Designing a minibinder for a STAS/SEC14 domain-containing protein

The surface covered by this minibinder is a patch of helices and adjoining loops, part hydrophobic and part charged, on a STAS/SEC14 domain-containing protein from Gammaproteobacteria. All structures and outcomes here come from computed models of the interface, not from measurements of affinity.

Target: MERIGDIGVFRLEGESRLEPAVKRVAEAIHDARELGLRKLMVVTSGLTGLGPLTVADRLGMVREWAEATQGRLVMAMVTHPDLIDPERFGVVAAASFGLHGNVFTSEAPALDWLGEQP

Starting binder: HKKKKISKLERKFERLKRKINKLLSDEEEYEEEEEDEEADEEEREIREALIEAKDLAKNYLKSGNVKGLRNIIKLMKLLIRKLKKLRKARKKQ

Co-folded model of the target and the binder:
């Protein structure tokens, strides 16, 4: 797994459907935990083909990711602005399932935010 | 003091529970014969999410999980807002 200091980095690029992409992120979460990492940046700004995300889509993905973290990993997502809900639904839902996370449109602020986490 | 924080959050949960129950009973326009049953799919998803959130809130309250209860209350509020926006948009059509 790529690293920037104590932060794991996982990148997805190319055309993908939602379900495979969600599964790949869950696998990266598992890998980060096995390495003993506490911080993960996931970069999905290179993904295409996901289409519009429904409420059910957003709940399903953060529920799966929260379960994979087991409360042991802080996550930052770096993704397209079009995939970020204006009310930040994914961040709120993730917190409800025990996943401490945030969402960004570029890597620098994501790394800064992760660096501020314990 | 944990007991004081839980009691405050419990009162918030009870108010939201009553609001959710009222919102779910006021959607009679979906009485099966209306023309846009596919348009109700997103509303159905939000309604199911609200039911699940109520159950999670009960579990957090029973276990004394202040952080979990606080976070699930935020989610319930956001789901209520999304439901109201969805219904408002449908009335303008």
């Amino acid at each position: 797994m790529e690293r920037i200091g104590d932060i794991g980095v996982f990148r997805l690029e190319g055309e993908s459907r939602l379900e495979p992409a969600v599964k790949r992120v869950a696998e990266a979460i598992h890998d980060a935990r096995e390495l003993g990492l506490r911080k993960l940046m996931v970069v999905t700004s290179g993904l295409t083909g996901l289409g519009p995300l429904t409420v059910a889509d957003r709940l399903g993905m953060v529920r799966e990711w929260a379960e994979a973290t087991q409360g042991r990993l802080v996550m930052a997502m770096v993704t397209h602005p079009d995939l970020i809900d204006p009310e930040r639904f994914g961040v709120v839902a993730a917190a409800s399932f025990g996943l401490h996370g945030n969402v960004f449109t570029s890597e620098a602020p994501a790394l800064d935010w992760l660096g501020e986490q314990p | 003091h944990k007991k004081k924080k839980i009691s405050k959050l419990e009162r918030k949960f009870e108010r939201l529970k009553r609001k959710i129950n009222k919102l779910l009973s006021d959607e009679e326009e979906y009485e099966e014969e209306e023309e846009d049953e596919e348009a109700d799919e997103e509303e159905r998803e939000i309604r199911e999410a609200l039911i699940e959130a109520k159950d999670l809130a009960k579990n957090y309250l029973k276990s004394g999980n202040v952080k979990g209860l606080r976070n699930i209350i935020k989610l319930m509020k956001l789901l209520i807002r999304k439901l109201k926006k969805l219904r408002k948009a449908r009335k303008k059509q």

Each mutant is built from, and compared with, the current lead, initially the starting design. Substitutions are always in the binder.

What happens with asparagine in place of Ala53 and alanine in place of Leu75? The pair is predicted to destabilize the complex greatly. Ala53, in helix 2, had no steady contact, while Leu75, in helix 3, rested against target Phe89, Ala93 and Ser96. The mutant has no reliable docked model, and neither substitution can be singled out.

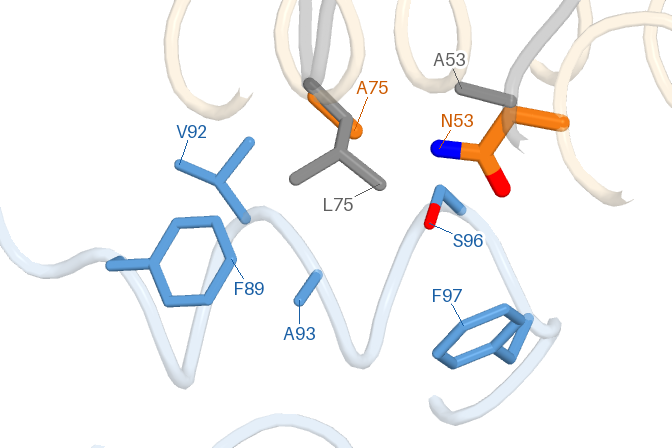
Ala75 and Asn53 near target Phe89, Val92 and Ala93, with old side chains gray, new ones orange and target residues blue. Dashes in these pictures mark polar contacts in a single prediction; a bond that most other predictions lack is treated as absent in the text.

How about isoleucine in place of Glu45, leucine in place of Ile72 and tyrosine in place of Lys85? This is a poorer predicted binder. Glu45 lay against target Ala56, while Ile72 and Lys85 only grazed target Ser96 and Glu87, respectively. Its placement is uncertain, leaving the cause open.

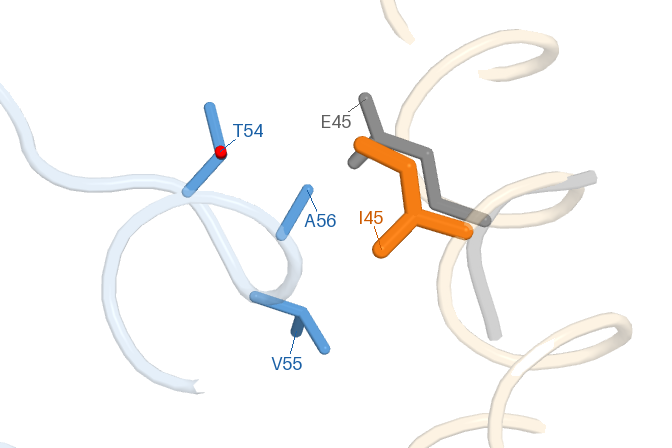
Isoleucine in place of Glu45, overlaid on the earlier pose by target Thr54, Val55 and Ala56.

What follows from phenylalanine in place of Glu45, histidine in place of Asn71 and tyrosine in place of Leu78? They are predicted to impair binding severely. Besides Glu45's contact, Asn71 met target Ala95 and Ser96, and Leu78 met Glu87, Phe89 and Val92. The rings may fit poorly, but no dependable pose shows how.

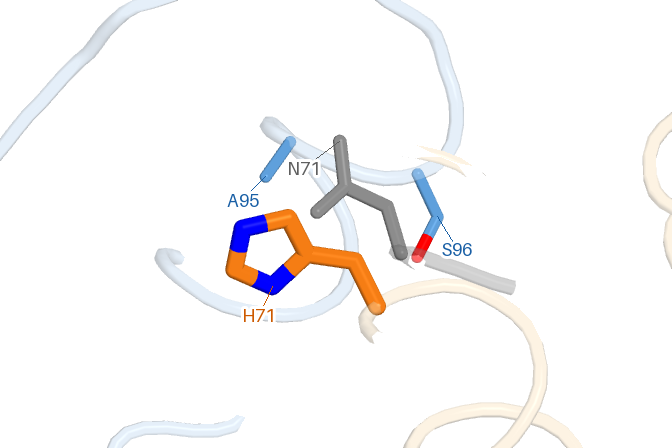
Histidine in place of Asn71, beside target Ala95 and Ser96.

What do leucine in place of Ile46 and arginine in place of Leu79 do? They yield a far poorer predicted binder, without a convincing pose. Ile46 touched target Val55, and Leu79 touched Phe89. Burying a charge against that ring could be costly, though Leu46 may contribute.

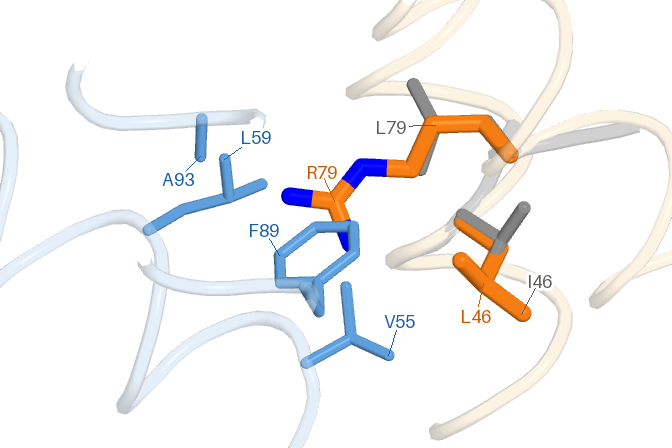
Arg79 and Leu46, overlaid on the earlier pose near target Val55, Leu59 and Phe89.

What about tyrosine in place of Asn71 and arginine in place of Lys85? Together they are predicted to stabilize the complex greatly. Tyr71 keeps its backbone hydrogen bond to target Ser96 and now packs against that residue as well as Ala95. Arg85 turns a glancing contact with target Glu87 into a salt bridge. Either could help, and both enter the current lead.

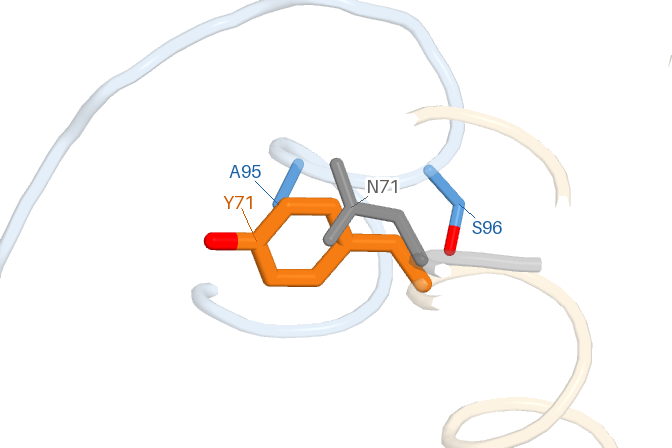
Tyrosine in place of Asn71, beside target Ala95 and Ser96.

How does a mutant with phenylalanine in place of Tyr60 and histidine in place of Tyr71 fare? It is a much poorer predicted binder. Lacking a hydroxyl, Phe60 loses Tyr60's hydrogen bond to the backbone of target Ser96. His71 keeps Tyr71's contacts, so the lost bond is a plausible cause, although the smaller ring may matter too.

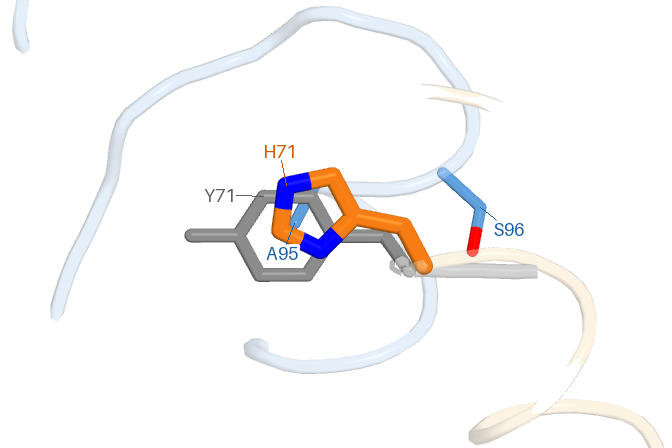
Histidine in place of Tyr71, beside target Ala95 and Ser96.

What comes of methionine in place of Glu34, threonine in place of Ser63 and isoleucine in place of Leu78? Predicted binding is essentially unchanged, so the current lead stays. Positions 34 and 63 make no steady contact, and Ile78 covers target Glu87, Phe89 and Val92 as leucine did. Tyr71's backbone hydrogen bond disappears, suggesting it is dispensable.

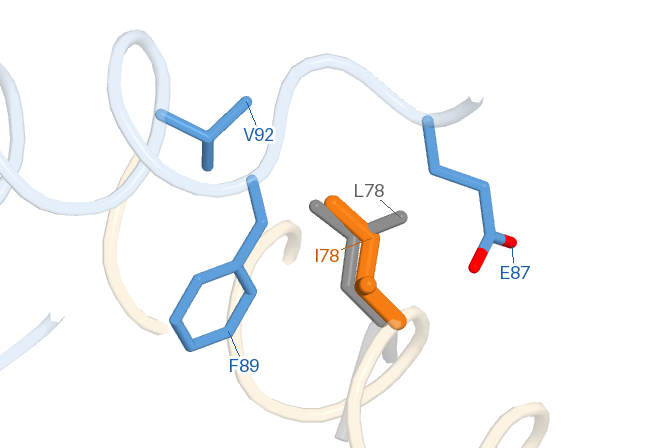
Isoleucine in place of Leu78, among target Glu87, Phe89 and Val92.

And alanine in place of Leu75 with isoleucine in place of Leu78? This combination is predicted to improve binding and becomes the current lead. Leu75 pressed against target Phe89, Val92 and Ala93, whereas alanine just brushes the first two. Ile78 keeps leucine's partners. Elsewhere, binder Glu45 gains a hydrogen bond to target Thr54, and Ile72 settles against Ser96. Since Ile78 looked neutral before, the smaller Ala75 may let the binder reseat. Its earlier setback came with Asn53, in a different background.

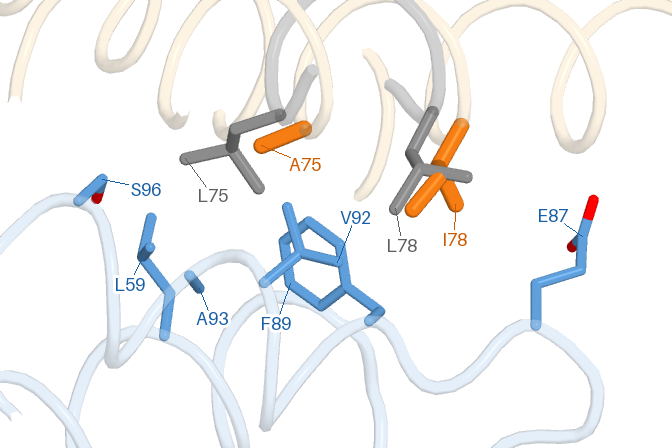
Ile78 and Ala75 near target Glu87, Phe89, Val92 and Ala93.

What is the effect of tyrosine in place of Gly68 and alanine in place of Ile78? They are predicted to destabilize the complex sharply, leaving no trustworthy pose. Gly68 skimmed target Ser96, where a ring might not fit, and alanine probably cannot replace Ile78's packing against Phe89 and Val92.

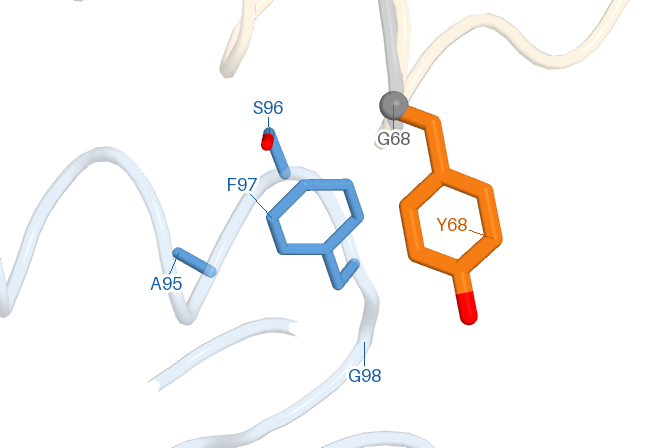
Tyrosine in place of Gly68, overlaid on the earlier pose by target Ala95, Ser96 and Phe97.

What about leucine in place of Ile46, glutamate in place of Ala75 and phenylalanine in place of Arg81? The result is a far poorer predicted binder that docks unreliably. Ile46's fit against target Val55 may change, Glu75 would put charge near hydrophobic Phe89 and Val92, and Phe81 cannot keep Arg81's salt bridge to Glu87. Any of these could hurt.

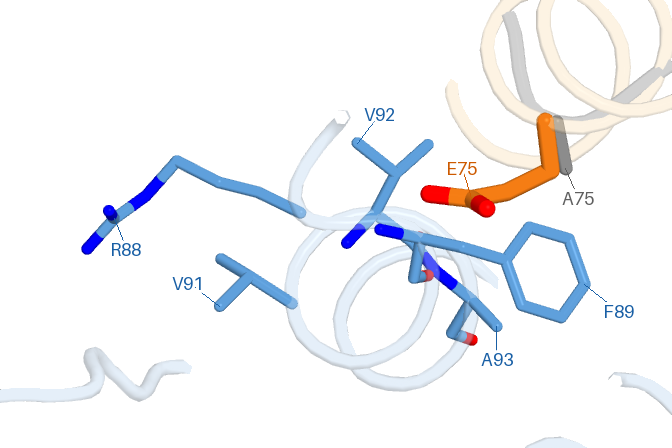
Glutamate in place of Ala75, overlaid on the earlier pose near target Phe89, Val92 and Ala93.

What happens with leucine in place of Ile6, serine in place of Glu45 and valine in place of Glu52? This better predicted binder becomes the current lead. Position 6 stays off the interface. Ser45 retains the hydrogen bond to target Thr54 and adds bonding to the backbone of Val55 and Ala56, which suits a short hydroxyl side chain. Val52 trades a salt bridge with target Arg63 for hydrophobic contact with Leu59. Their separate contributions are unknown.

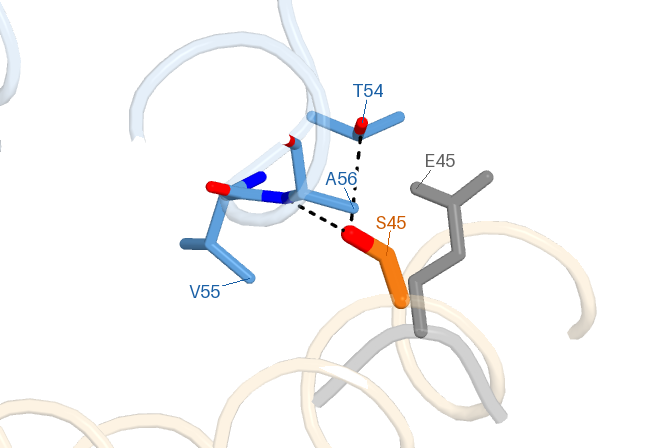
Serine in place of Glu45, beside target Thr54, Val55 and Ala56.

How about alanine in place of Leu24 and phenylalanine in place of Ala53? The complex is predicted to be about as stable, and neither is kept. Position 24 has no steady target contact. Phe53 newly reaches target Leu59, Phe89 and Ala93, but binder Ser45 loses Thr54 and Ile72 loses Ser96, perhaps canceling the gain.

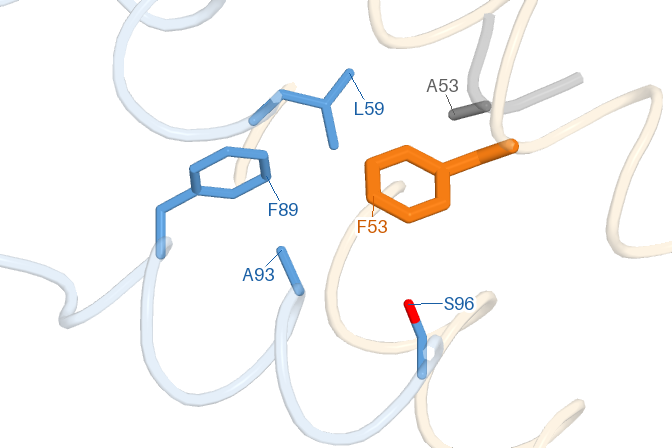
Phenylalanine in place of Ala53, among target Leu59, Phe89 and Ala93.

What do glutamate in place of Lys19 and arginine in place of Lys91 do? They leave predicted binding much the same and are not retained. Neither position, in helices 1 and 3, steadily touches the target before or after.

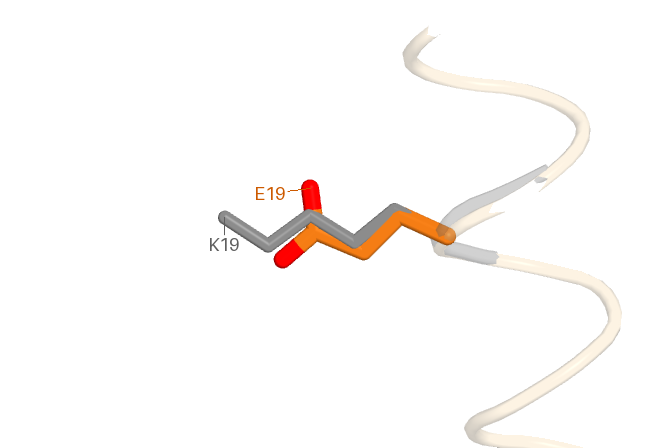
Glutamate in place of Lys19, with no target residue close enough to draw.

What follows from methionine in place of Leu79, asparagine in place of Lys82 and asparagine in place of Arg85? They are predicted to impair binding heavily, and the pose becomes uncertain. Leu79 lay against target Val55 and Phe89. Lys82 formed salt bridges with target Asp85 and Glu87, and Arg85 with Glu87. Neutral asparagines cannot supply these, a likely but unisolated cause.

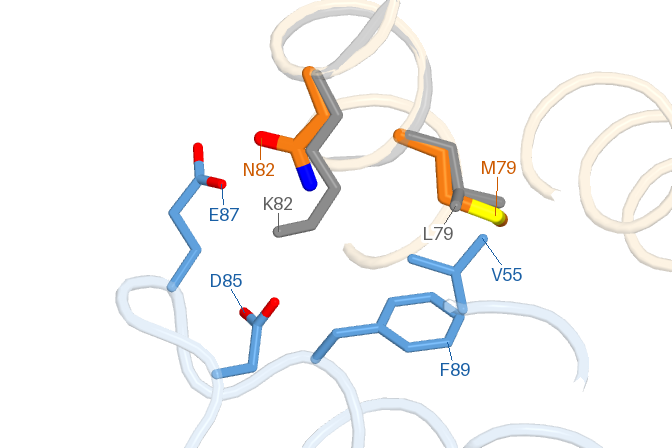
Asn82 and Met79, overlaid on the earlier pose near target Val55, Asp85, Glu87 and Phe89.

And serine in place of His1 with alanine in place of Ile72? This is a comparable predicted binder, so the current lead stands. Position 1 makes no steady contact, and Ala72 gives up most of isoleucine's contact with target Ser96, which therefore seems expendable.

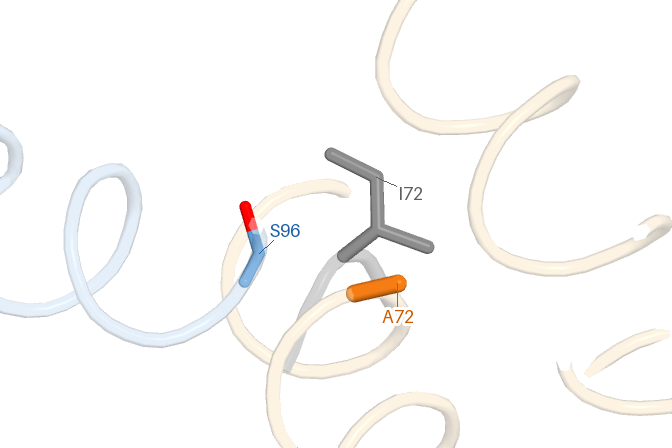
Alanine in place of Ile72, beside target Ser96.

What comes of valine in place of Ser45 and phenylalanine in place of Ala53? The pair is predicted to destabilize the complex. Val45 touches target Val55 and Ala56 but loses serine's hydrogen bonds, while Phe53 again meets Leu59, Phe89 and Ala93. Phe53 looked neutral earlier, even with the Thr54 bond gone, so losing the bonds to the target backbone is the likelier cause.

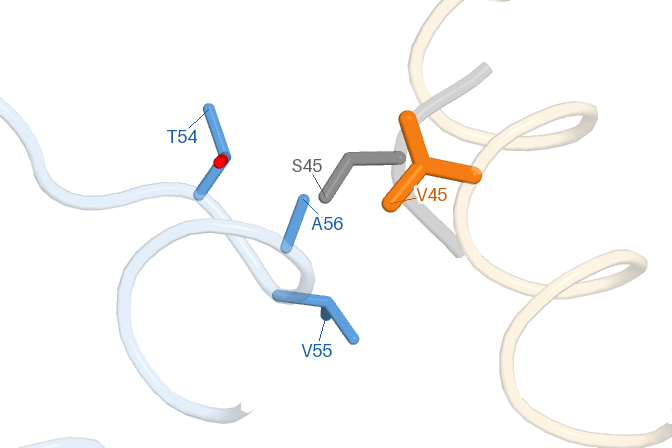
Valine in place of Ser45, beside target Thr54, Val55 and Ala56.

The best design overall carries Leu6, Ser45, Val52, Tyr71, Ala75, Ile78 and Arg85. It is a far better predicted binder than the start, with a confidently modelled interface.

Final binder: HKKKKLSKLERKFERLKRKINKLLSDEEEYEEEEEDEEADEEERSIREALIVAKDLAKNYLKSGNVKGLRYIIKAMKILIRKLKRLRKARKKQ

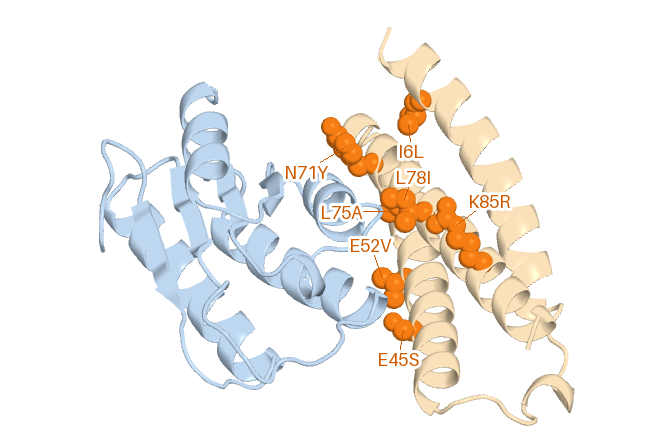
The final complex, with the target pale blue, the binder pale orange and side chains that differ from the start as orange spheres.

For this target, the predictions favor a hydrophobic center with polar anchors around it. Binder positions 46, 52, 56, 78 and 79 supply aliphatic side chains to cover target Val55, Leu59, Phe89, Val92 and Phe97, with a small alanine at 75. Serine at 45 and tyrosine at 60 offer hydroxyls to the target backbone, tyrosine at 71 covers target Ala95 and Ser96, and positive side chains at 81, 82 and 85 meet the acidic loop bearing target Asp85 and Glu87. Although the evidence comes from combined substitutions, the predictions argue against removing those hydroxyls or positive charges, placing charge at 75 or 79, adding bulk at 68, or putting alanine or tyrosine at 78.